The target is a BrnT family toxin from Alphaproteobacteria: MDFEWDETKRLKNIKKHALDFIDAVVLFSNPHLTGLAKTIDAEERQLATGMIEDVCVNAVFTMRGSTIRIISMRRARDAEKQRYQKIFSS

The starting binder is a nanobody (VHH): QVQLQESGGGLVQAGGSLRLSCAASGTSFPIQLAGWYRQAPGKERELVAGISYNGLTAYADSVKSRFTISRDNAKNTVYLQMNSLKPEDTAVYYCAARFNLSLNNAYWGQGTQVTVSS

Predicted complex (target, then binder):
Amino acid sequence: MDFEWDETKRLKNIKKHALDFIDAVVLFSNPHLTGLAKTIDAEERQLATGMIEDVCVNAVFTMRGSTIRIISMRRARDAEKQRYQKIFSS
Amino acid sequence: QVQLQESGGGLVQAGGSLRLSCAASGTSFPIQLAGWYRQAPGKERELVAGISYNGLTAYADSVKSRFTISRDNAKNTVYLQMNSLKPEDTAVYYCAARFNLSLNNAYWGQGTQVTVSS
């Protein structure tokens, strides 16, 4: 499993959300939820919700074969955090 | 003191190859997340490749299939194999590593120059 990204989008994401796409490897290495997001130009976008240490993060991504292409990352909202906690709390 | 030491840079002709190394010292903790970044004069620093402790890898579009990031956990060292080099790969390459996964808690190397002549 490998990751990829567009560098211009990565730089914009840092400016807007203070999150670097390198942290996607951490998010996907930990327990995470996936769901459908918007499909654009026959490319299905998906949403992942997971953890980077204590921070709950959402990533928008698409699949290119077995490679995960990261489109954006942001801190999760309260409702997204609650859904994650409901599934992964013990 | 935690230190990251890059090596392996230099001058190479287009189409050639180089292998960069980033060795961590001054800590007993293994690298949890590492990245290679590069910066050409007058440009923003860009993320080239990343690797986690469990071996998940990440690559920028501009280097995918030409560059390979790898690690040797016994040596606490991260490598970047750069093949099919192009003049636009010319930059100072920096290693950054985290020894825990807290956001914004990376150590940085001093950088190593890579110059690709046409």
């Amino acid at each position: 499993m490998d990751f990829e990204w567009d560098e211009t989008k990565r730089l914009k994401n840092i400016k807007k959300h203070a999150l670097d796409f390198i942290d996607a490897v951490v998010l996907f290495s930990n327990p995470h939820l996936t769901g459908l997001a918007k499909t654009i130009d026959a490319e299905e976008r998906q949403l992942a919700t997971g953890m980077i240490e204590d921070v709950c993060v959402n990533a928008v991504f698409t699949m290119r074969g077995s490679t995960i292409r990261i489109i954006s990352m942001r801190r999760a909202r309260d409702a997204e955090k609650q859904r994650y906690q409901k599934i992964f709390s013990s | 003191q935690v230190q990251l030491q890059e090596s392996g840079g230099g001058l190479v002709q287009a189409g050639g190859s180089l292998r960069l190394s980033c060795a961590a010292s001054g800590t007993s903790f293994p690298i949890q997340l590492a990245g290679w970044y590069r910066q050409a004069p007058g440009k923003e620093r860009e993320l080239v490749a990343g690797i986690s402790y469990n071996g998940l890898t990440a690559y920028a579009d501009s280097v995918k299939s030409r560059f390979t990031i790898s690690r040797d956990n016994a040596k606490n060292t991260v490598y970047l194999q750069m093949n099919s080099l192009k003049p636009e790969d010319t930059a100072v390459y920096y290693c950054a590593a985290r020894f825990n996964l807290s956001l914004n808690n990376a150590y940085w190397g001093q950088g190593t120059q890579v110059t690709v002549s046409s």

The site combines a hydrophobic patch, including target Phe3, Trp5, Ile22, Val25 and Val26, with polar and acidic neighbors such as target Asp23, Ser29 and Glu53. Residues are numbered sequentially along each chain, not by an antibody scheme. Every swap is made in the nanobody, and each mutant is built on and compared with the template, the best design so far. The structures are models, so every effect on binding is predicted rather than measured.

## Positions 59 and 103

What happens when p.Tyr59Phe is paired with p.Leu103Val?

The mutant scores below the template. In CDR3, Leu103 lies against target Leu19, Asp23, Ile52 and Val55, whereas the shorter valine only grazes target Glu53. Binder Leu33, Tyr37 and Arg45 also lose contacts. Phe59 in CDR2 keeps the backbone hydrogen bond to target Phe3, making valine the likelier cause.

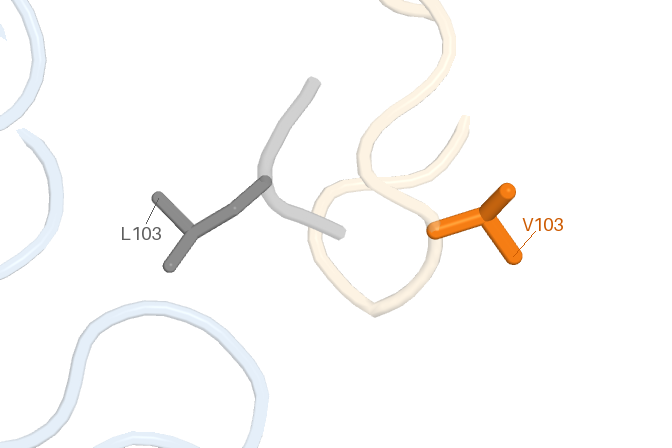
Close-up of p.Leu103Val with the old binder laid onto the new pose, old side chain gray and new orange; target residues, otherwise blue, are too distant to draw. In every panel, a dashed line is a polar contact in that particular model; some don't hold up in repeat predictions, and the text doesn't count them.

## Position 105

How does p.Asn105Leu fare on its own?

It is predicted to be deleterious. Neither side chain at this CDR3 position touches the target consistently, so the effect is probably indirect. Elsewhere, the binder loses hydrogen bonds to target Asp20 and Arg10, along with packing against target Leu19.

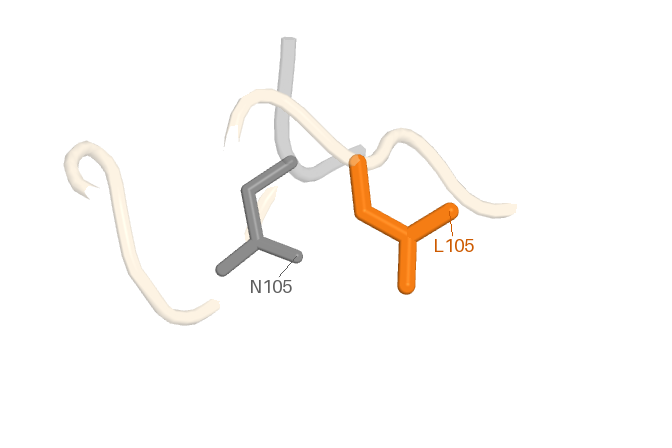
Close-up of p.Asn105Leu, with no target residue near enough to draw.

## Positions 59 and 102

What if p.Tyr59Phe comes with p.Ser102Asp?

The calculation disfavors the pair. Binder residue 59 keeps its backbone bond to target Phe3, and CDR3 residue 102 still just brushes target Glu53. An acid near that glutamate could be repelled, but the unchanged contacts offer no clear explanation.

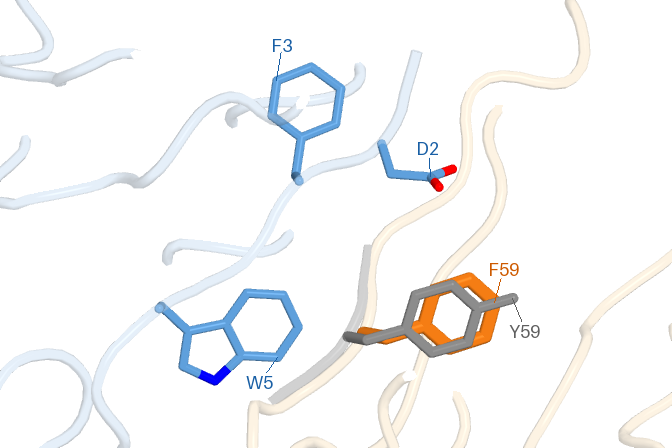
The p.Tyr59Phe swap beside target Asp2, Phe3 and Trp5.

## Position 33

What does p.Leu33Glu do in CDR1?

It is predicted to destabilize the complex severely. Leu33 rests on target Ile22 and Val26, but with glutamate the nanobody cannot be placed reliably. The likely cost is burying a charge against hydrocarbon side chains, which cannot replace its hydrogen bonds to water.

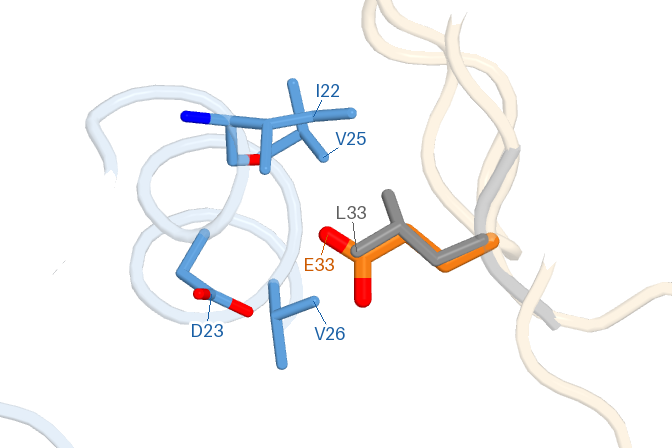
The p.Leu33Glu mutant laid onto the template's pose, with target Ile22, Asp23, Val25 and Val26.

## Positions 58 and 102

How do p.Ala58Met and p.Ser102Thr compare with the template?

The mutant scores above it and becomes the new template. In CDR2, Ala58 reaches target Phe3 and Trp5; methionine keeps both and adds target Phe21, Ile22 and Val25. Binder Leu56 also picks up target Met1, while Thr102, like serine, hardly meets target Glu53. Better filling of the hydrophobic patch is plausible, although neither swap is tested alone.

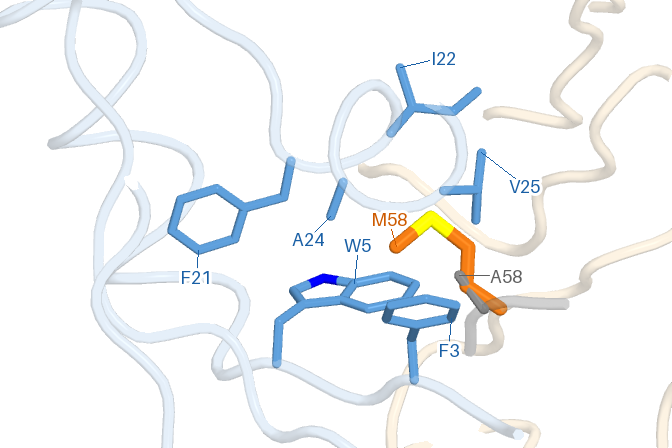
The p.Ala58Met swap among target Phe3, Trp5, Phe21, Ile22 and Val25.

## Positions 59 and 103 again

What follows from p.Tyr59Asp with p.Leu103Tyr?

The combination is predicted to be deleterious. Binder residue 59 now only skims the target with either side chain. Tyr103 gives up leucine's packing for a faint contact with target Glu53, suggesting that the ring fits poorly. New contacts from binder Tyr53 and Thr102 apparently do not compensate.

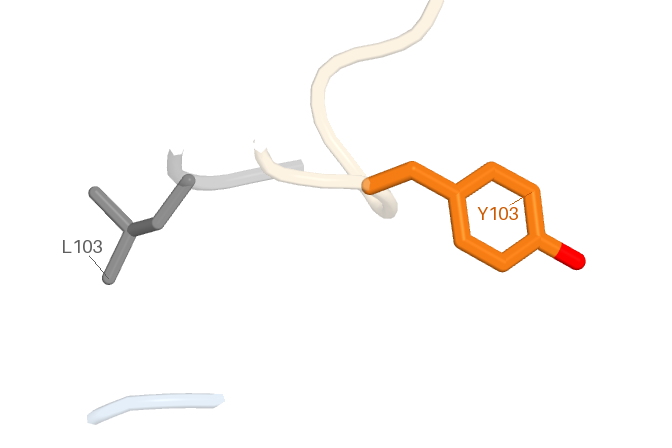
Close-up of p.Leu103Tyr with the old binder laid onto the new pose and no target residue in drawing range.

## Positions 34 and 57

What is the effect of p.Ala34Tyr plus p.Thr57Trp?

The mutant scores far below the template. Before and after, CDR1 residue 34 sits at the edge of contact with target Ile22, as CDR2 residue 57 does with the target's N-terminus and Val25. Binder Leu103 loses its packing on target Asp23, but that hardly explains so large a drop.

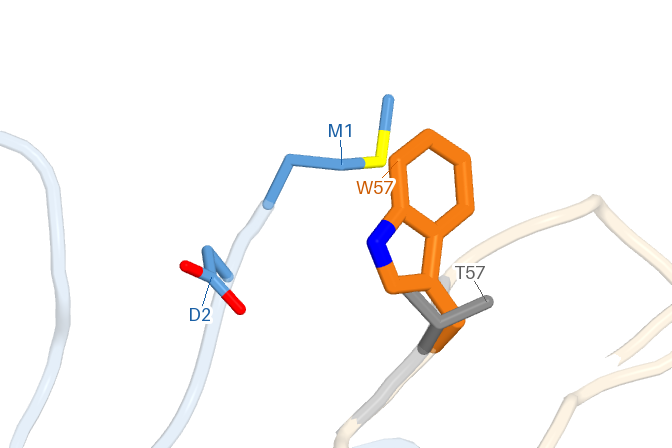
The p.Thr57Trp swap near target Met1 and Asp2.

## Positions 54 and 103

Where do p.Asn54Ile and p.Leu103Ile leave the design?

They are predicted to be about neutral, and the template stays. In CDR2, Ile54 trades a hydrogen bond to target Ser29 for packing against it. Ile103 loses target Asp23 but retains Leu19, Ile52 and Val55, so a leucine-sized aliphatic chain seems to suit that surface. Binder Lys64 and Leu101 gain hydrogen bonds.

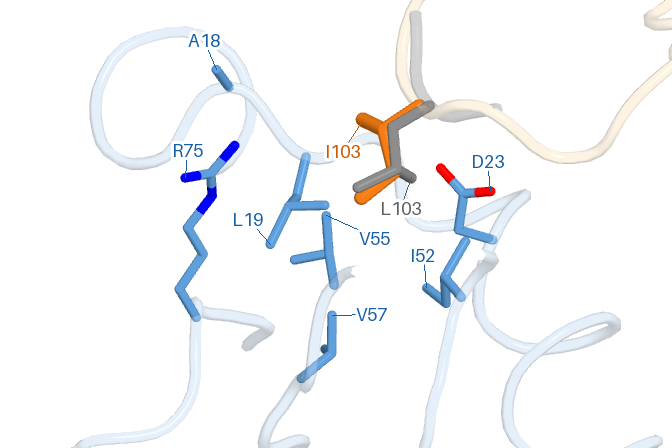
The p.Leu103Ile swap with target residues including Leu19, Asp23, Ile52 and Val55.

## Positions 56 and 101

How does the calculation treat p.Leu56Ile with p.Leu101Tyr?

It disfavors them. In CDR2, Ile56 holds target Phe3 and Val25 but loses Met1. In CDR3, Leu101 leans on target Val26 and Glu53, while tyrosine finds no lasting partner. Either change of shape could be responsible.

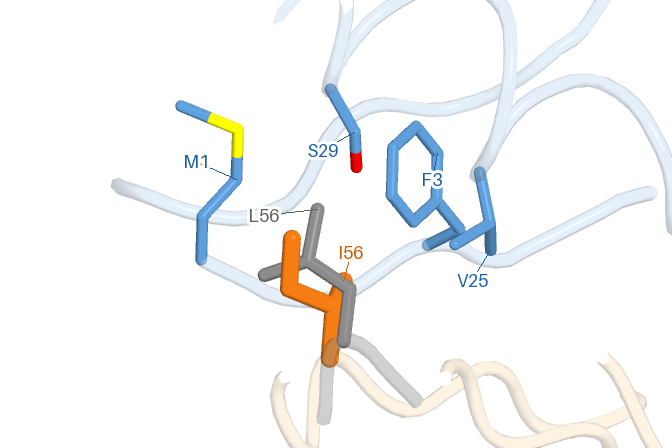
The p.Leu56Ile swap beside target Met1, Phe3, Val25 and Ser29.

## Positions 33 and 101

What comes of combining p.Leu33Lys and p.Leu101Met?

The pair is predicted to be strongly deleterious. The two leucines together cover target Ile22, Val26 and Glu53, and the mutant has no dependable binding geometry. As with glutamate, a charge at binder position 33 probably suits the hydrophobic surface badly, though methionine may contribute.

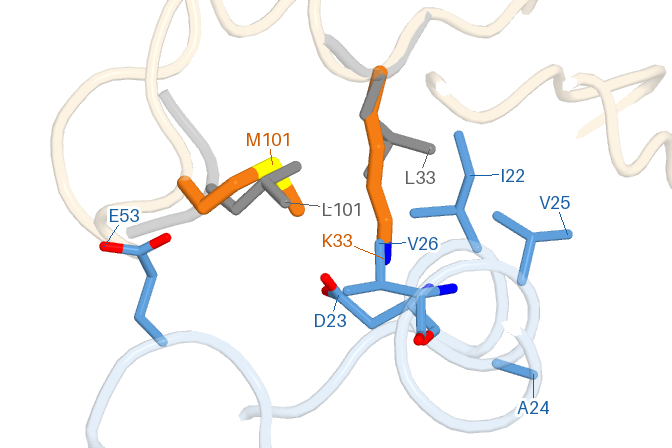
The p.Leu33Lys and p.Leu101Met mutant laid onto the template's pose, with target residues including Ile22, Val26 and Glu53.

## Positions 33 and 56

And what about p.Leu33Met with p.Leu56Trp?

This mutant scores below the template. Met33 keeps target Ile22 but shifts from Val26 to Val25. Trp56 retains leucine's partners and adds target Phe28 and Ser29, while binder Arg45 loses its backbone hydrogen bond to target Arg10. Touching more of the target need not mean fitting it better.

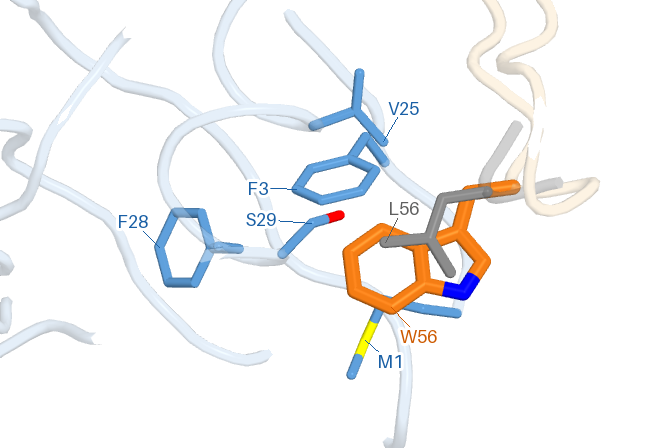
The p.Leu56Trp swap among target Met1, Phe3, Val25, Phe28 and Ser29.

## Positions 56 and 98

How does the complex respond to p.Leu56Asn and p.Arg98Asn?

The swaps are predicted to destabilize it greatly, and no trustworthy pose emerges. In the template, Leu56 covers target Met1, Phe3 and Val25, and Arg98 in CDR3 forms a salt bridge with target Asp23. Asparagine is probably too polar for the first role and lacks the charge for the second, but the effects cannot be separated.

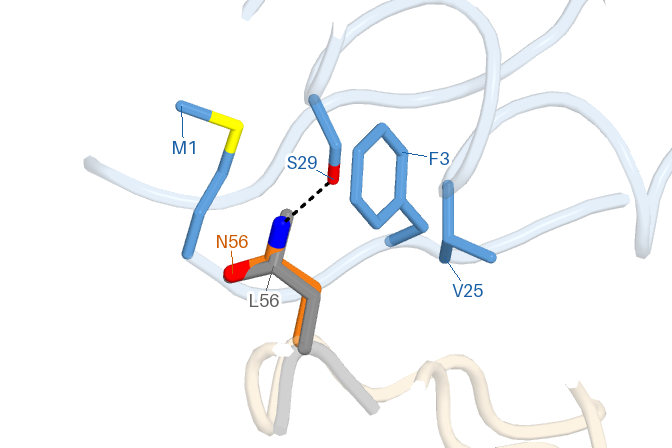
The p.Leu56Asn swap with target Met1, Phe3, Val25 and Ser29.

## Positions 102 and 104

What do p.Thr102Ser and p.Asn104Arg do in CDR3?

Together they are disfavored by the calculation. Binder residue 102 stays marginal, while Arg104 exchanges asparagine's hydrogen bond to the backbone of target Ala18 for a glancing contact with target Glu53. Contacts with target Met1, Arg10 and Asp20 also go, perhaps outweighing new packing of binder Tyr53 on target Ser29.

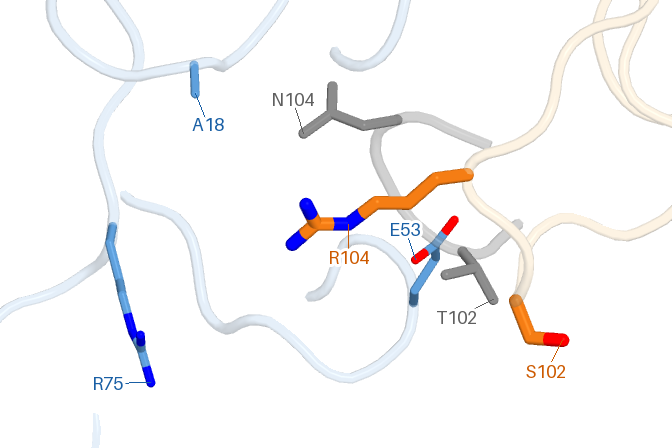
The p.Asn104Arg and p.Thr102Ser swaps near target Ala18, Glu53 and Arg75.

## Positions 58 and 104

What if p.Asn104Arg accompanies p.Met58Gly?

The result is predicted to be deleterious. With no side chain, Gly58 scarcely reaches target Phe3 and Trp5, presumably leaving methionine's space empty. Arg104 again loses the bond to target Ala18 and may share the blame. Backbone bonds to target Trp5 appear, but binder framework residues Tyr37, Glu44 and Arg45 lose contacts.

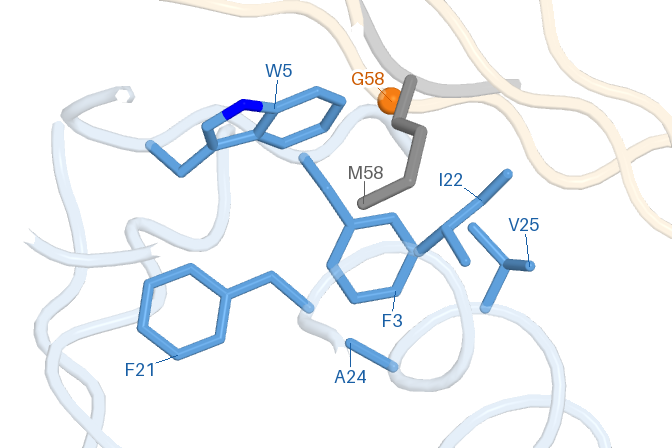
The p.Met58Gly swap facing target Phe3, Trp5, Phe21, Ile22 and Val25.

## Positions 32 and 54

How do p.Gln32Arg and p.Asn54Arg fare together?

They are predicted to be beneficial, and both enter the template. Arg54 replaces the hydrogen bond to target Ser29 with packing and bonds to target Asn30 instead. CDR1 residue 32 has no persistent contact before or after. Among other shifts, binder Leu56 gains target Phe28, and binder Lys64 trades its salt bridge with target Glu4 for a bond to the Phe3 backbone. Positive charge may complement this acidic site, but neither swap can be credited alone.

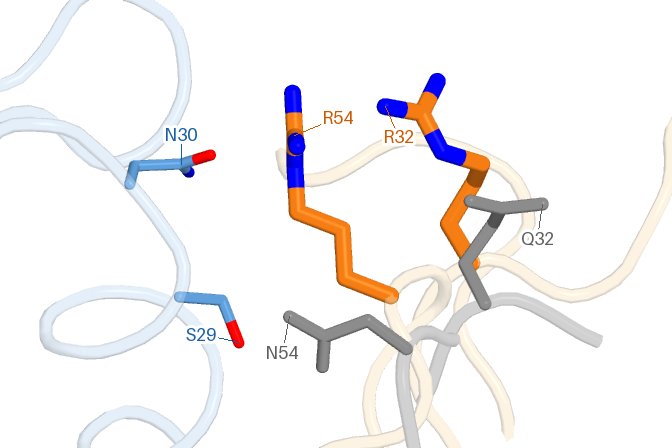
The p.Asn54Arg and p.Gln32Arg swaps with target Ser29 and Asn30.

## Position 101

What does p.Leu101Gly do by itself?

It is predicted to stabilize the complex and is carried forward. Leucine's packing on target Val26 and Glu53 gives way to a main-chain hydrogen bond with target Asp54. Binder Arg32 now forms a salt bridge with target Glu53, and binder Tyr37 meets target Ile22, although contacts with target Ala18, Leu19 and Asn30 are lost. Glycine's small size and flexibility may let CDR3 settle differently.

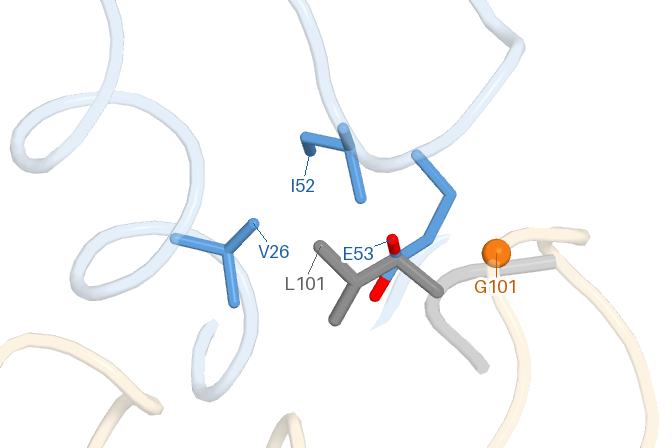
The p.Leu101Gly swap beside target Val26, Ile52 and Glu53.

## Positions 52 and 58

What happens with p.Ser52Gly and p.Met58Trp in CDR2?

The mutant scores far below the template and cannot be positioned with confidence. Ser52 normally sits against target Val25 and Val26 and hydrogen-bonds to target Ser29. Glycine removes that side chain, while rigid tryptophan may be too bulky for methionine's space among target Phe3, Trp5 and Phe21. Either could cause the drop.

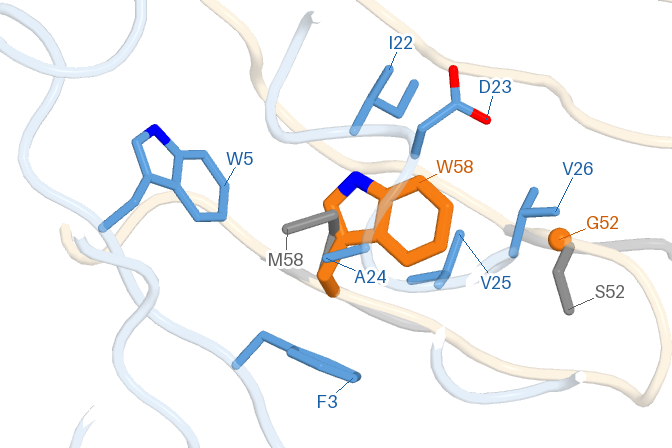
The p.Met58Trp and p.Ser52Gly mutant laid onto the template's pose, with target residues including Phe3, Trp5, Val25 and Val26.

## The resulting design

The best design carries p.Gln32Arg, p.Asn54Arg, p.Ala58Met, p.Leu101Gly and p.Ser102Thr. It scores far above the start, and its interface is predicted with confidence.

Its sequence is: QVQLQESGGGLVQAGGSLRLSCAASGTSFPIRLAGWYRQAPGKERELVAGISYRGLTMYADSVKSRFTISRDNAKNTVYLQMNSLKPEDTAVYYCAARFNGTLNNAYWGQGTQVTVSS

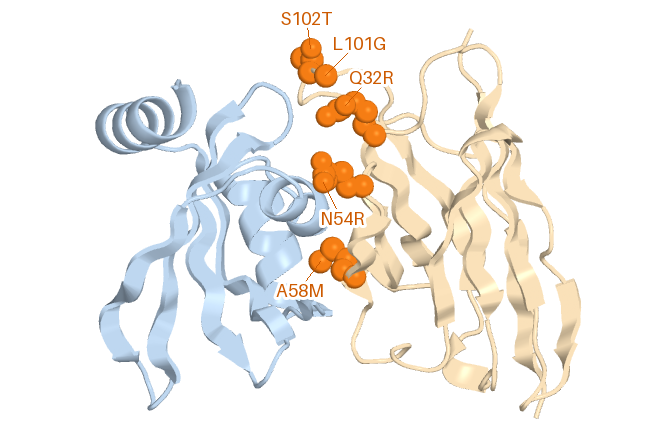
The whole final complex, with the target pale blue, the binder pale orange and side chains that differ from the start as orange spheres.

What does this target want from a binder?

The predictions favor well-fitted aliphatic side chains on its hydrophobic surfaces: binder Leu33 on target Ile22 and Val26, binder Leu56 and Met58 around target Phe3 and Val25, and leucine or perhaps isoleucine at binder position 103 beside target Val55. Framework Tyr37 and Leu47 also support the modeled interface, though neither is varied.

Around that core, they favor polar partners: binder Ser52 for target Ser29, and binder Arg98 and Arg32 for the acidic pair of target Asp23 and Glu53. Binder Arg54 adds packing on target Ser29, and binder Gly101 offers its backbone to target Asp54.

The calculation most clearly disfavors charge at binder position 33, and it also disfavors leucine at 105. On evidence from paired swaps only, it argues against glycine or tryptophan at 58, valine or tyrosine at 103, arginine at 104, large aromatics at 34 and 57, and replacing Ser52, Leu56 or Arg98.